The target is the L-cystine-binding protein TcyJ.

Target sequence: MKLALLGRQALMGVMAVALMAGVSAKSFADEGLLKKVKDRGTLLVGLEGTYPPFSYQGDDGKLTGFEVEFAEELAKHLGVKASLKPTKWDGMLASLDSKRIDVVINQVTISDERKKKYDFSTPYTVSGIQALVKKGNESGIKTAADLKDKKVGVGLGTNYEEWLRKNVQGVDIRTYDDDPTKYQDLRVGRIDAILVDRLAALDLVKKTKDTLAVAGEPFSRQEAGVALRKDNQDLLKAVDDAIAAMQKDGTLKALSEKWFGADVTK

Starting binder sequence: MSREERRRRVLRLLRQLVRLDDFFREVLEEVKRARDDEEMLEIAFRAAIYAPPMNYPADYLLQEIMEVMEEP

The two are predicted to dock like this:
């Protein structure tokens, strides 16, 4: 109210000053996005709501998942409620641009290209190329070099095959046309490891009732962040501070453990 | 790197991406029609921003495309 009142007086009462300043018109009209969020009492969050375990409709018809609970904790740290806006991806960034939502929380990978158009929080999840092994064999693979002389299964013509051929010498690469055959060969010990996406690997571990296990840290790390329109540094800082607080007090780790059975926040 | 070699490498990566998501089918056709490296860079950059999320294999291949476009 103070900045808006001062801006209106400057703009309406002294038209020449406001027009000559140019920059002041934006400042006069805008109380900052963080203040708007707090005054409104809600953070408007875009997500798809169609992808378990991240965001989806549960059996009761309500949105649930890791990203739903993360959004709710984030909003709580801002002193507001999360208002979840299920949106198809092809309209998601347009909704952000048009200010229909304040943030996107939808596993959006932080990239240099995206950062040219949007701002991102510090990461709240980390994925990448993950080695998956038969349970009990986890200690055999800690680094990419440990894949040497192993039988490693990958999808034919995938990024996993490309990465493996580029980055590991002396690996016995086994290519597959379909995932079920690849997973079966791992489970019965016909191959020593497979490479898949980290978050998919953790879901497989859960779905196969711990007959498989992840081994080592992900290769080629990929980080997801909260996406914002540019020029909202007040909200960006508040979001970063909230994520840091959730990391420090264990909230973020606990959410990760609940939904993935592991800490994927680092 | 020559224009022809850059185009060939980008198209090979896009053919892998099409198998991951239909979003990349139109991107592939746009690159086939691109007249020069400037148009191809514009197409690749827009794809890197607007590609659907939750497809980490696609994110890896998009990074590879951008590296190809950034090579001298």
């Amino acid at each position: 109210m103070k900045l808006a009142l001062l801006g209106r007086q400057a703009l309406m009462g002294v038209m020449a000053v406001a027009l000559m300043a140019g920059v002041s018109a934006k400042s006069f009209a805008d109380e900052g996005l963080l203040k708007k969020v707090k005054d409104r009492g809600t953070l408007l969050v875009g997500l798809e709501g169609t992808y378990p375990p991240f965001s989806y409709q549960g059996d009761d018809g309500k949105l649930t998942g890791f990203e739903v609970e993360f959004a709710e904790e984030l909003a709580k740290h801002l002193g507001v409620k999360a208002s979840l806006k299920p949106t198809k991806w092809d309209g998601m960034l347009a909704s952000l641009d048009s200010k229909r939502i304040d943030v996107v929380i939808n596993q959006v990978t932080i990239s240099d290209e995206r950062k040219k158009k949007y701002d991102f929080s510090t990461p709240y999840t980390v994925s990448g190329i993950q080695a998956l092994v038969k349970k009990g064999n986890e200690s055999g693979i800690k680094t990419a070099a440990d894949l040497k002389d192993k039988k490693v299964g990958v999808g034919l013509g995938t990024n996993y095959e490309e990465w493996l051929r580029k980055n590991v010498q002396g690996v016995d690469i086994r290519t597959y046309d379909d995932d079920p055959t690849k997973y079966q060969d791992l489970r019965v010990g016909r191959i020593d490891a497979i490479l898949v996406d980290r978050l998919a690997a953790l879901d497989l571990v859960k779905k196969t009732k711990d007959t498989l296990a992840v081994a080592g840290e992900p290769f080629s790390r990929q980080e997801a962040g909260v996406a914002l329109r540019k020029d909202n540094q007040d909200l960006l800082k508040a979001v970063d501070d909230a994520i840091a607080a959730m990391q420090k007090d264990g909230t973020l780790k606990a959410l990760s453990e609940k939904w993935f059975g592991a800490d994927v926040t680092k | 790197m020559s224009r022809e070699e850059r185009r060939r490498r980008v198209l090979r990566l896009l053919r892998q991406l099409v198998r991951l998501d239909d979003f990349f089918r139109e991107v592939l056709e746009e690159v086939k029609r691109a007249r020069d490296d400037e148009e191809m860079l514009e197409i690749a950059f827009r794809a890197a921003i607007y590609a659907p999320p939750m497809n980490y294999p696609a994110d890896y291949l998009l990074q590879e495309i951008m590296e190809v476009m950034e090579e001298p």

All structures and binding effects here are computed, and only experiments could confirm them.

## Round 1

Q: What does Q16->M do in the binder's first helix?

A: It ranks better than the start and becomes the reference, the best design so far. Glutamine only grazes target G157, T158, N159 and E162, whereas methionine settles against T158. That packing may outweigh the loss of binder Y56's backbone hydrogen bond to target Q222.

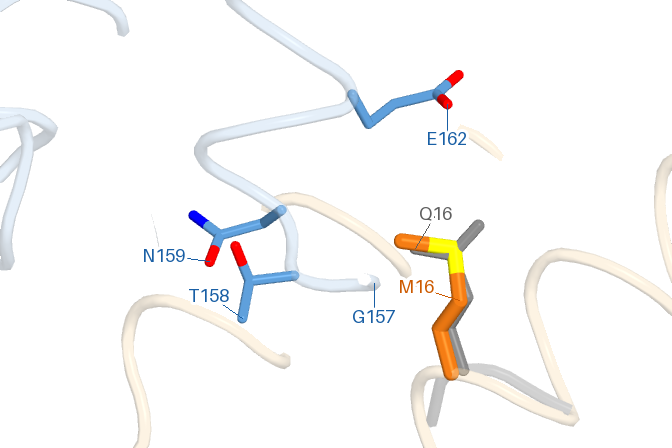
Q16->M, with the old side chain gray, the new one orange, and target G157, T158, N159 and E162 blue. The close-ups each come from a single predicted structure, whose polar contacts are dashed; the text goes by what most predictions agree on, which may be fewer bonds.

## Round 2

Q: How does M16->H fare together with D59->N in helix 4?

A: The pair is strongly disfavored by the calculation. In the reference, M16 rests on target T158 and D59 hydrogen-bonds to target T109. The variant cannot be placed reliably, so its contacts are unknown, and neither replacement can be blamed alone.

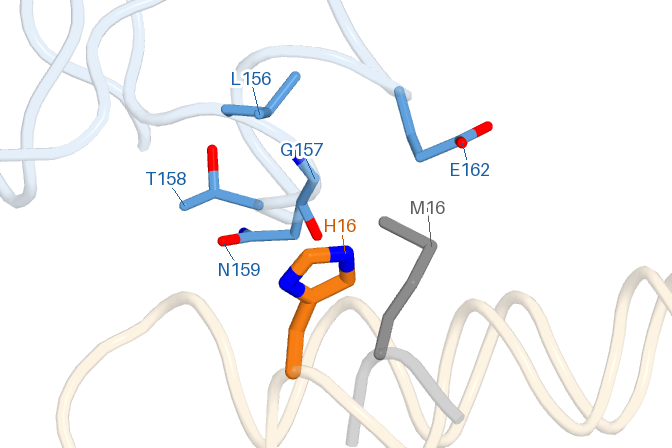
M16->H near target G157, T158, N159 and E162.

## Round 3

Q: What follows from P57->N with D59->T, both in helix 4?

A: Binding is predicted to weaken. The pair removes a proline lying against target N159 and Y160 and the aspartate bonded to target T109. Either loss could matter, but the modelled complex is too uncertain to say.

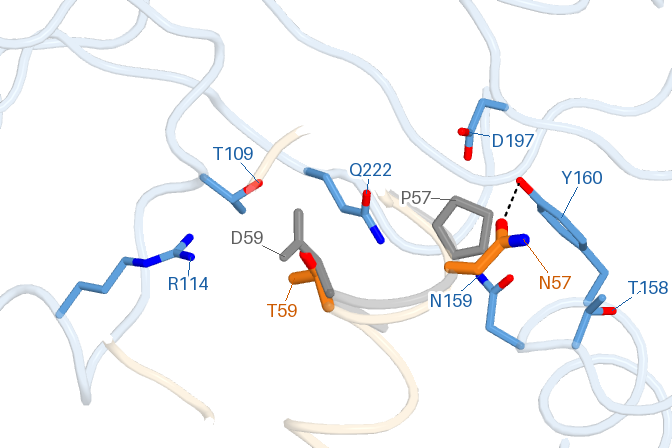
P57->N and D59->T with target T109, N159 and Y160.

## Round 4

Q: What is the effect of F45->H in helix 3?

A: It ranks worse. Phenylalanine lies against target E113 and K116. The smaller, more polar histidine may give up that packing with little in return, though there is no dependable structure to check.

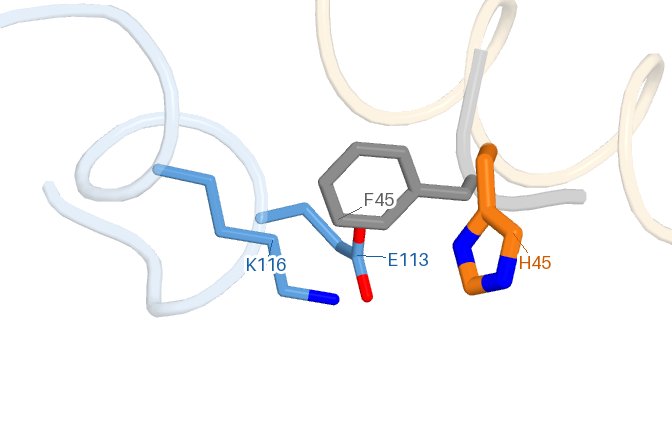
F45->H beside target E113 and K116.

## Round 5

Q: How does M66->Y in helix 4 compare with the reference?

A: It is inferior by the score. The flexible methionine touches target E113, and a rigid ring may fit there less easily. This is tentative, because the variant's position on the target is unresolved.

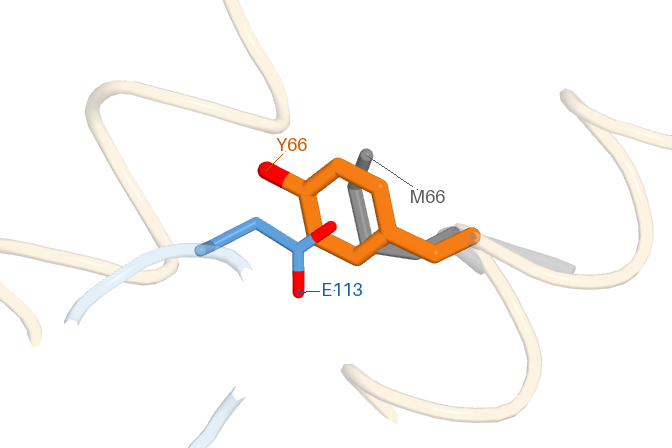
M66->Y beside target E113.

## Round 6

Q: Back in helix 3, what does F45->E do?

A: It is expected to enhance affinity greatly and is carried forward. Packing against target E113 and K116 gives way to a salt bridge with K116. Since histidine ranks worse here, the benefit probably comes from a negative charge facing the lysine, rather than from polarity alone.

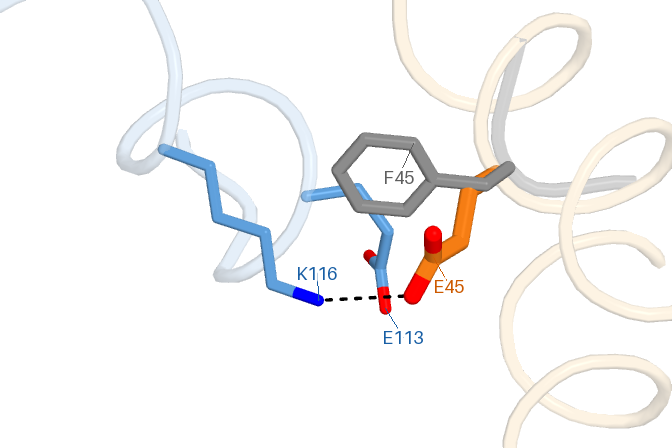
F45->E beside target E113 and K116.

## Round 7

Q: What happens with I49->W, a turn further along helix 3?

A: The design ranks far worse. Isoleucine rests on target E113 and makes a backbone hydrogen bond to target R114. Tryptophan spreads over target E113, R114 and K117 and bonds to the E113 backbone, but the bond to R114 disappears. Its bulk may disturb the close approach of the binder's main chain.

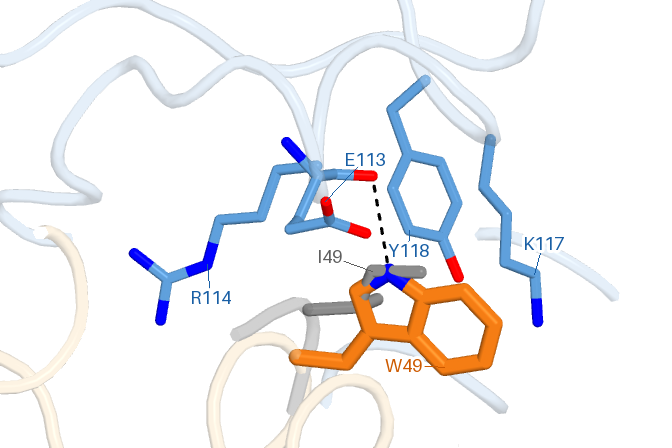
I49->W among target E113, R114, K117 and Y118.

## Round 8

Q: How do Y56->H and E70->R fare together in helix 4?

A: The calculation favors the pair, and both enter the reference. Y56 only leans on target Q222, while histidine keeps that contact, hydrogen-bonds to target S127 and D197, and restores the backbone bond to Q222. At binder position 70, a like-charge encounter with target E113 becomes a salt bridge. Both changes look useful, but their contributions cannot be separated.

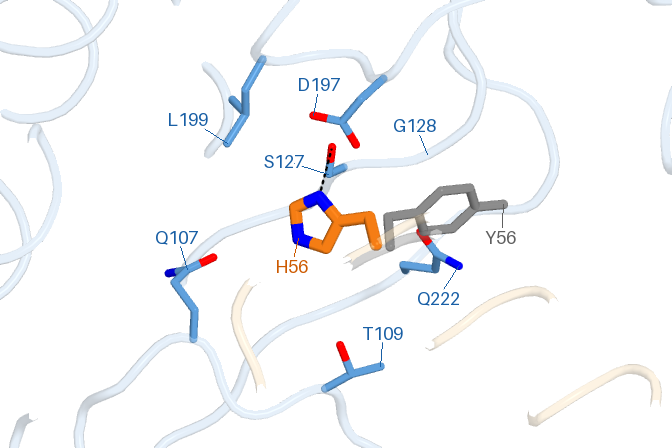
Y56->H with target S127, D197 and Q222.

## Round 9

Q: What does R12->Q do in helix 1?

A: Predicted binding is essentially unchanged, and the reference keeps R12. Arginine forms a salt bridge with target E162, whereas glutamine finds no lasting partner. Binder H56 also loses its backbone bond to target Q222. Neither interaction appears decisive here.

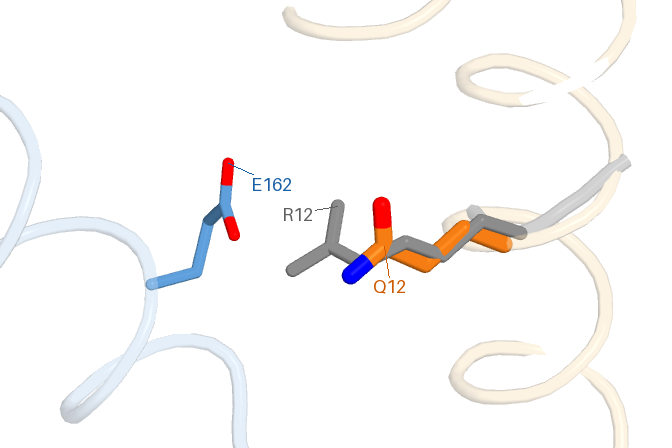
R12->Q beside target E162.

## Round 10

Q: What comes of A51->S, in the loop between helices 3 and 4?

A: It is expected to reduce affinity. Serine keeps alanine's backbone hydrogen bonds to target W89 and R114 and adds a side-chain bond to R114, so the contacts do not explain the result. Stripping water from the hydroxyl might cost more than the new bond repays.

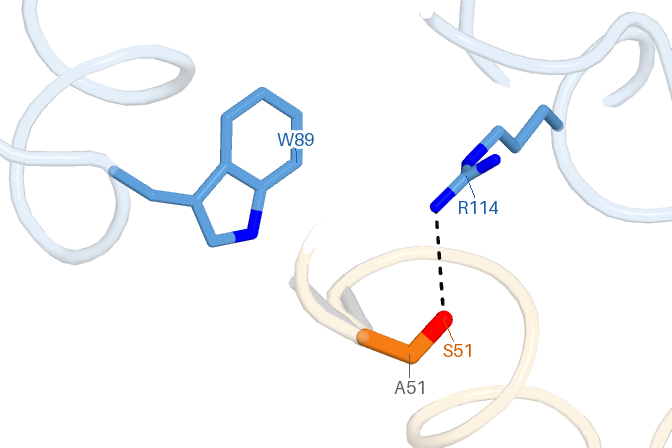
A51->S with target W89 and R114.

## Round 11

Q: How does P57->L fare on its own?

A: It is far inferior by the score. Proline sits against target N159, and the leucine variant yields no trustworthy binding geometry. Proline's rigid ring may shape the beginning of helix 4, which would also fit round 3.

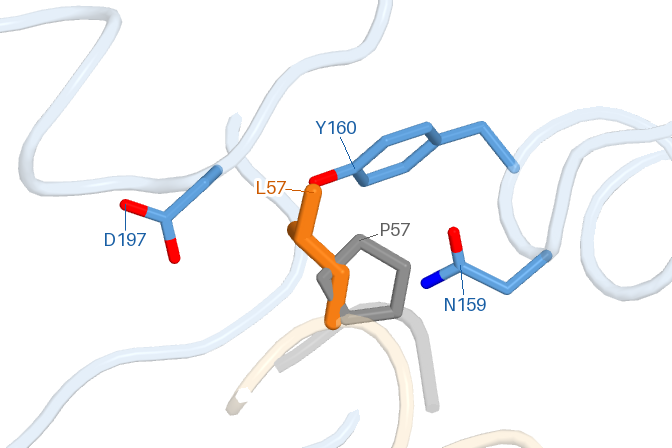
P57->L near target N159, Y160 and D197.

## Round 12

Q: What happens when M54->L in the loop accompanies R70->I?

A: The pair is predicted to weaken binding greatly. Methionine contacts target Y51, N106 and Q107, and leucine trades N106 for target F54. Isoleucine forfeits the salt bridge to target E113, and binder H56 loses its hydrogen bonds to target S127 and D197. Either replacement, or both, could be responsible.

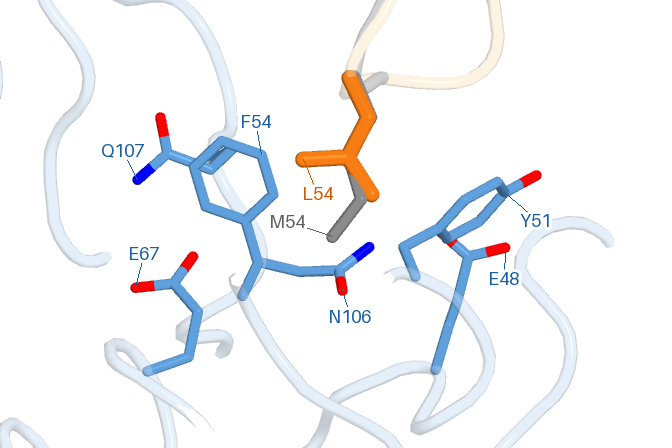
M54->L among target Y51, F54, N106 and Q107.

## Round 13

Q: What does the charge reversal D59->R do?

A: It ranks far worse. Aspartate hydrogen-bonds to target T109, while arginine lies against target Q222 instead. Binder H56 loses its bonds to target S127 and Q222, although binder Y60 gains bonds to target G128 and D197. The long, positive side chain seems to rearrange this patch unfavorably. Rounds 2 and 3 also fit a preference for aspartate, without isolating it.

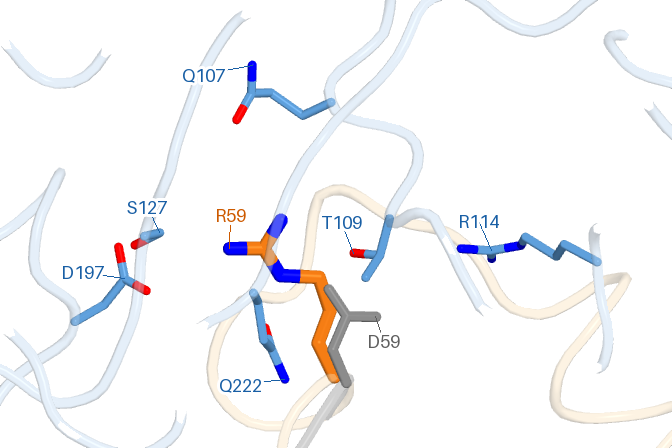
D59->R with target T109, S127, D197 and Q222.

## Round 14

Q: What results from shrinking two side chains, with A51->G and Y60->V?

A: The calculation strongly disfavors the combination. Glycine preserves the backbone bonds to target W89 and R114. In helix 4, tyrosine covers target I129, N159, E162, W163 and S220, but valine reaches only Q222. Binder H56 loses its bonds to target S127 and D197, and new contacts, including a salt bridge from binder D59 to target R114, do not compensate. Lost aromatic packing is a plausible cause, though glycine's flexibility could contribute.

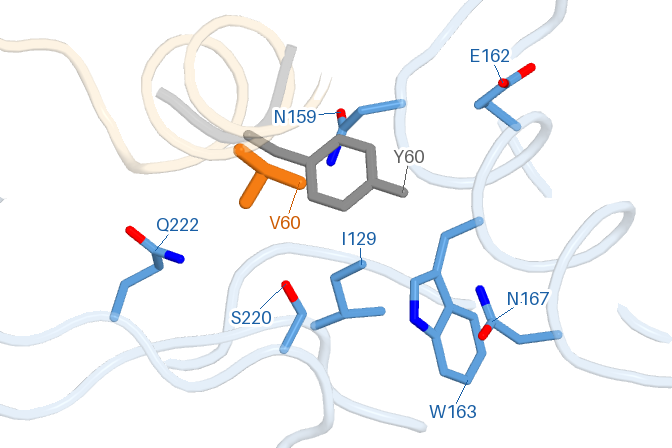
Y60->V with target I129, N159, E162, W163, S220 and Q222.

## Round 15

Q: How does P53->N in the loop fare with Q63->S in helix 4?

A: Affinity is expected to fall. Asparagine retains proline's contacts with target W89 and V108 and adds a hydrogen bond to the target N106 backbone, but binder P52 slips off W89. Neither residue at binder position 63 engages the target steadily. A looser loop is one possible reason, though Q63->S cannot be excluded.

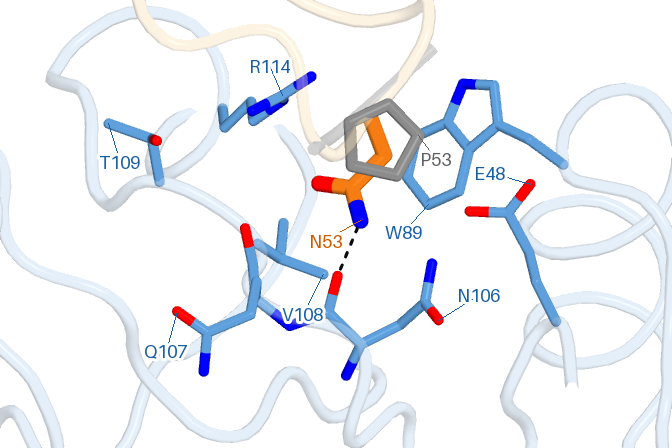
P53->N near target W89, N106 and V108.

## Round 16

Q: What does M54->V do alone?

A: It ranks worse. The shorter valine stays on target Y51 and adds a backbone bond to it, but no longer reaches target N106 or Q107. Binder H56 again loses its bonds to target S127 and D197. Together with round 12, this suggests that the site suits a long, unbranched side chain.

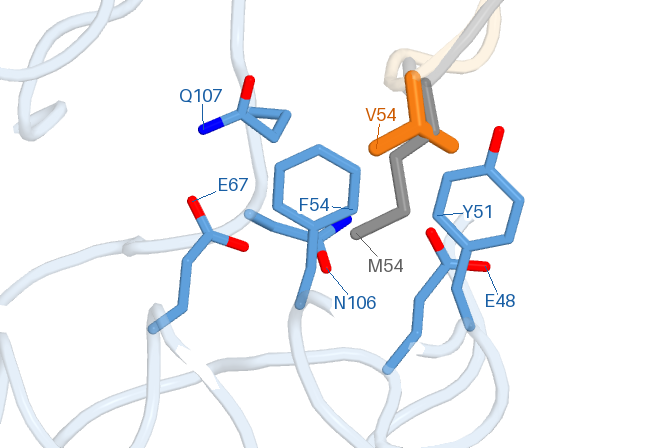
M54->V among target Y51, F54, N106 and Q107.

## The final design

The best design overall is the reference from round 8. It carries Q16->M, F45->E, Y56->H and E70->R, ranks far better than the start, and has a confidently predicted interface.

Final binder sequence: MSREERRRRVLRLLRMLVRLDDFFREVLEEVKRARDDEEMLEIAERAAIYAPPMNHPADYLLQEIMEVMREP

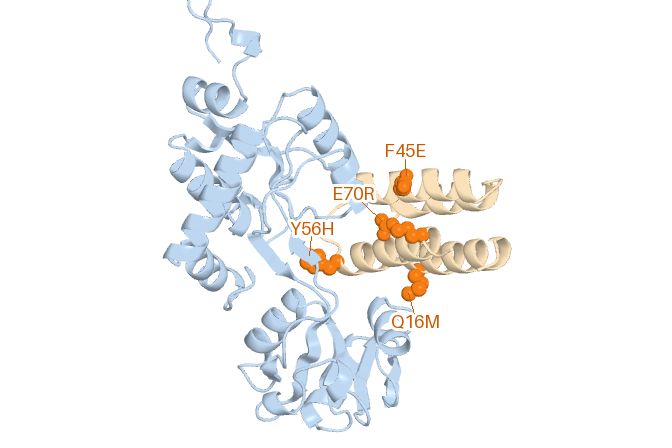
The whole final complex, with the target pale blue, the binder pale orange, and side chains that differ from the start as orange spheres.

## What this target wants from a binder

The predictions favor charges that complement the target helix bearing E113 and K116. Glutamate at binder position 45 is the clearest case. Arginine at 70, facing target E113, is favored jointly with histidine at 56, which bonds to target S127 and D197.

Binder residues 49 to 54 hold target W89 and R114 through backbone hydrogen bonds and pack against the surrounding surface. Here the calculation prefers isoleucine at 49, alanine at 51, methionine at 54 and, less certainly, proline at 53. In helix 4 it favors proline at 57, aspartate at 59, methionine at 66 and probably a broad aromatic side chain at 60. Methionine at 16 adds packing from helix 1, while the salt bridge from binder R12 appears dispensable.

The predictions argue against bulky rings at 49 and 66, branched side chains at 54, replacing the proline at 57, and arginine at 59. They also caution against adding hydrogen bonds for their own sake, since several variants gain one and still rank worse.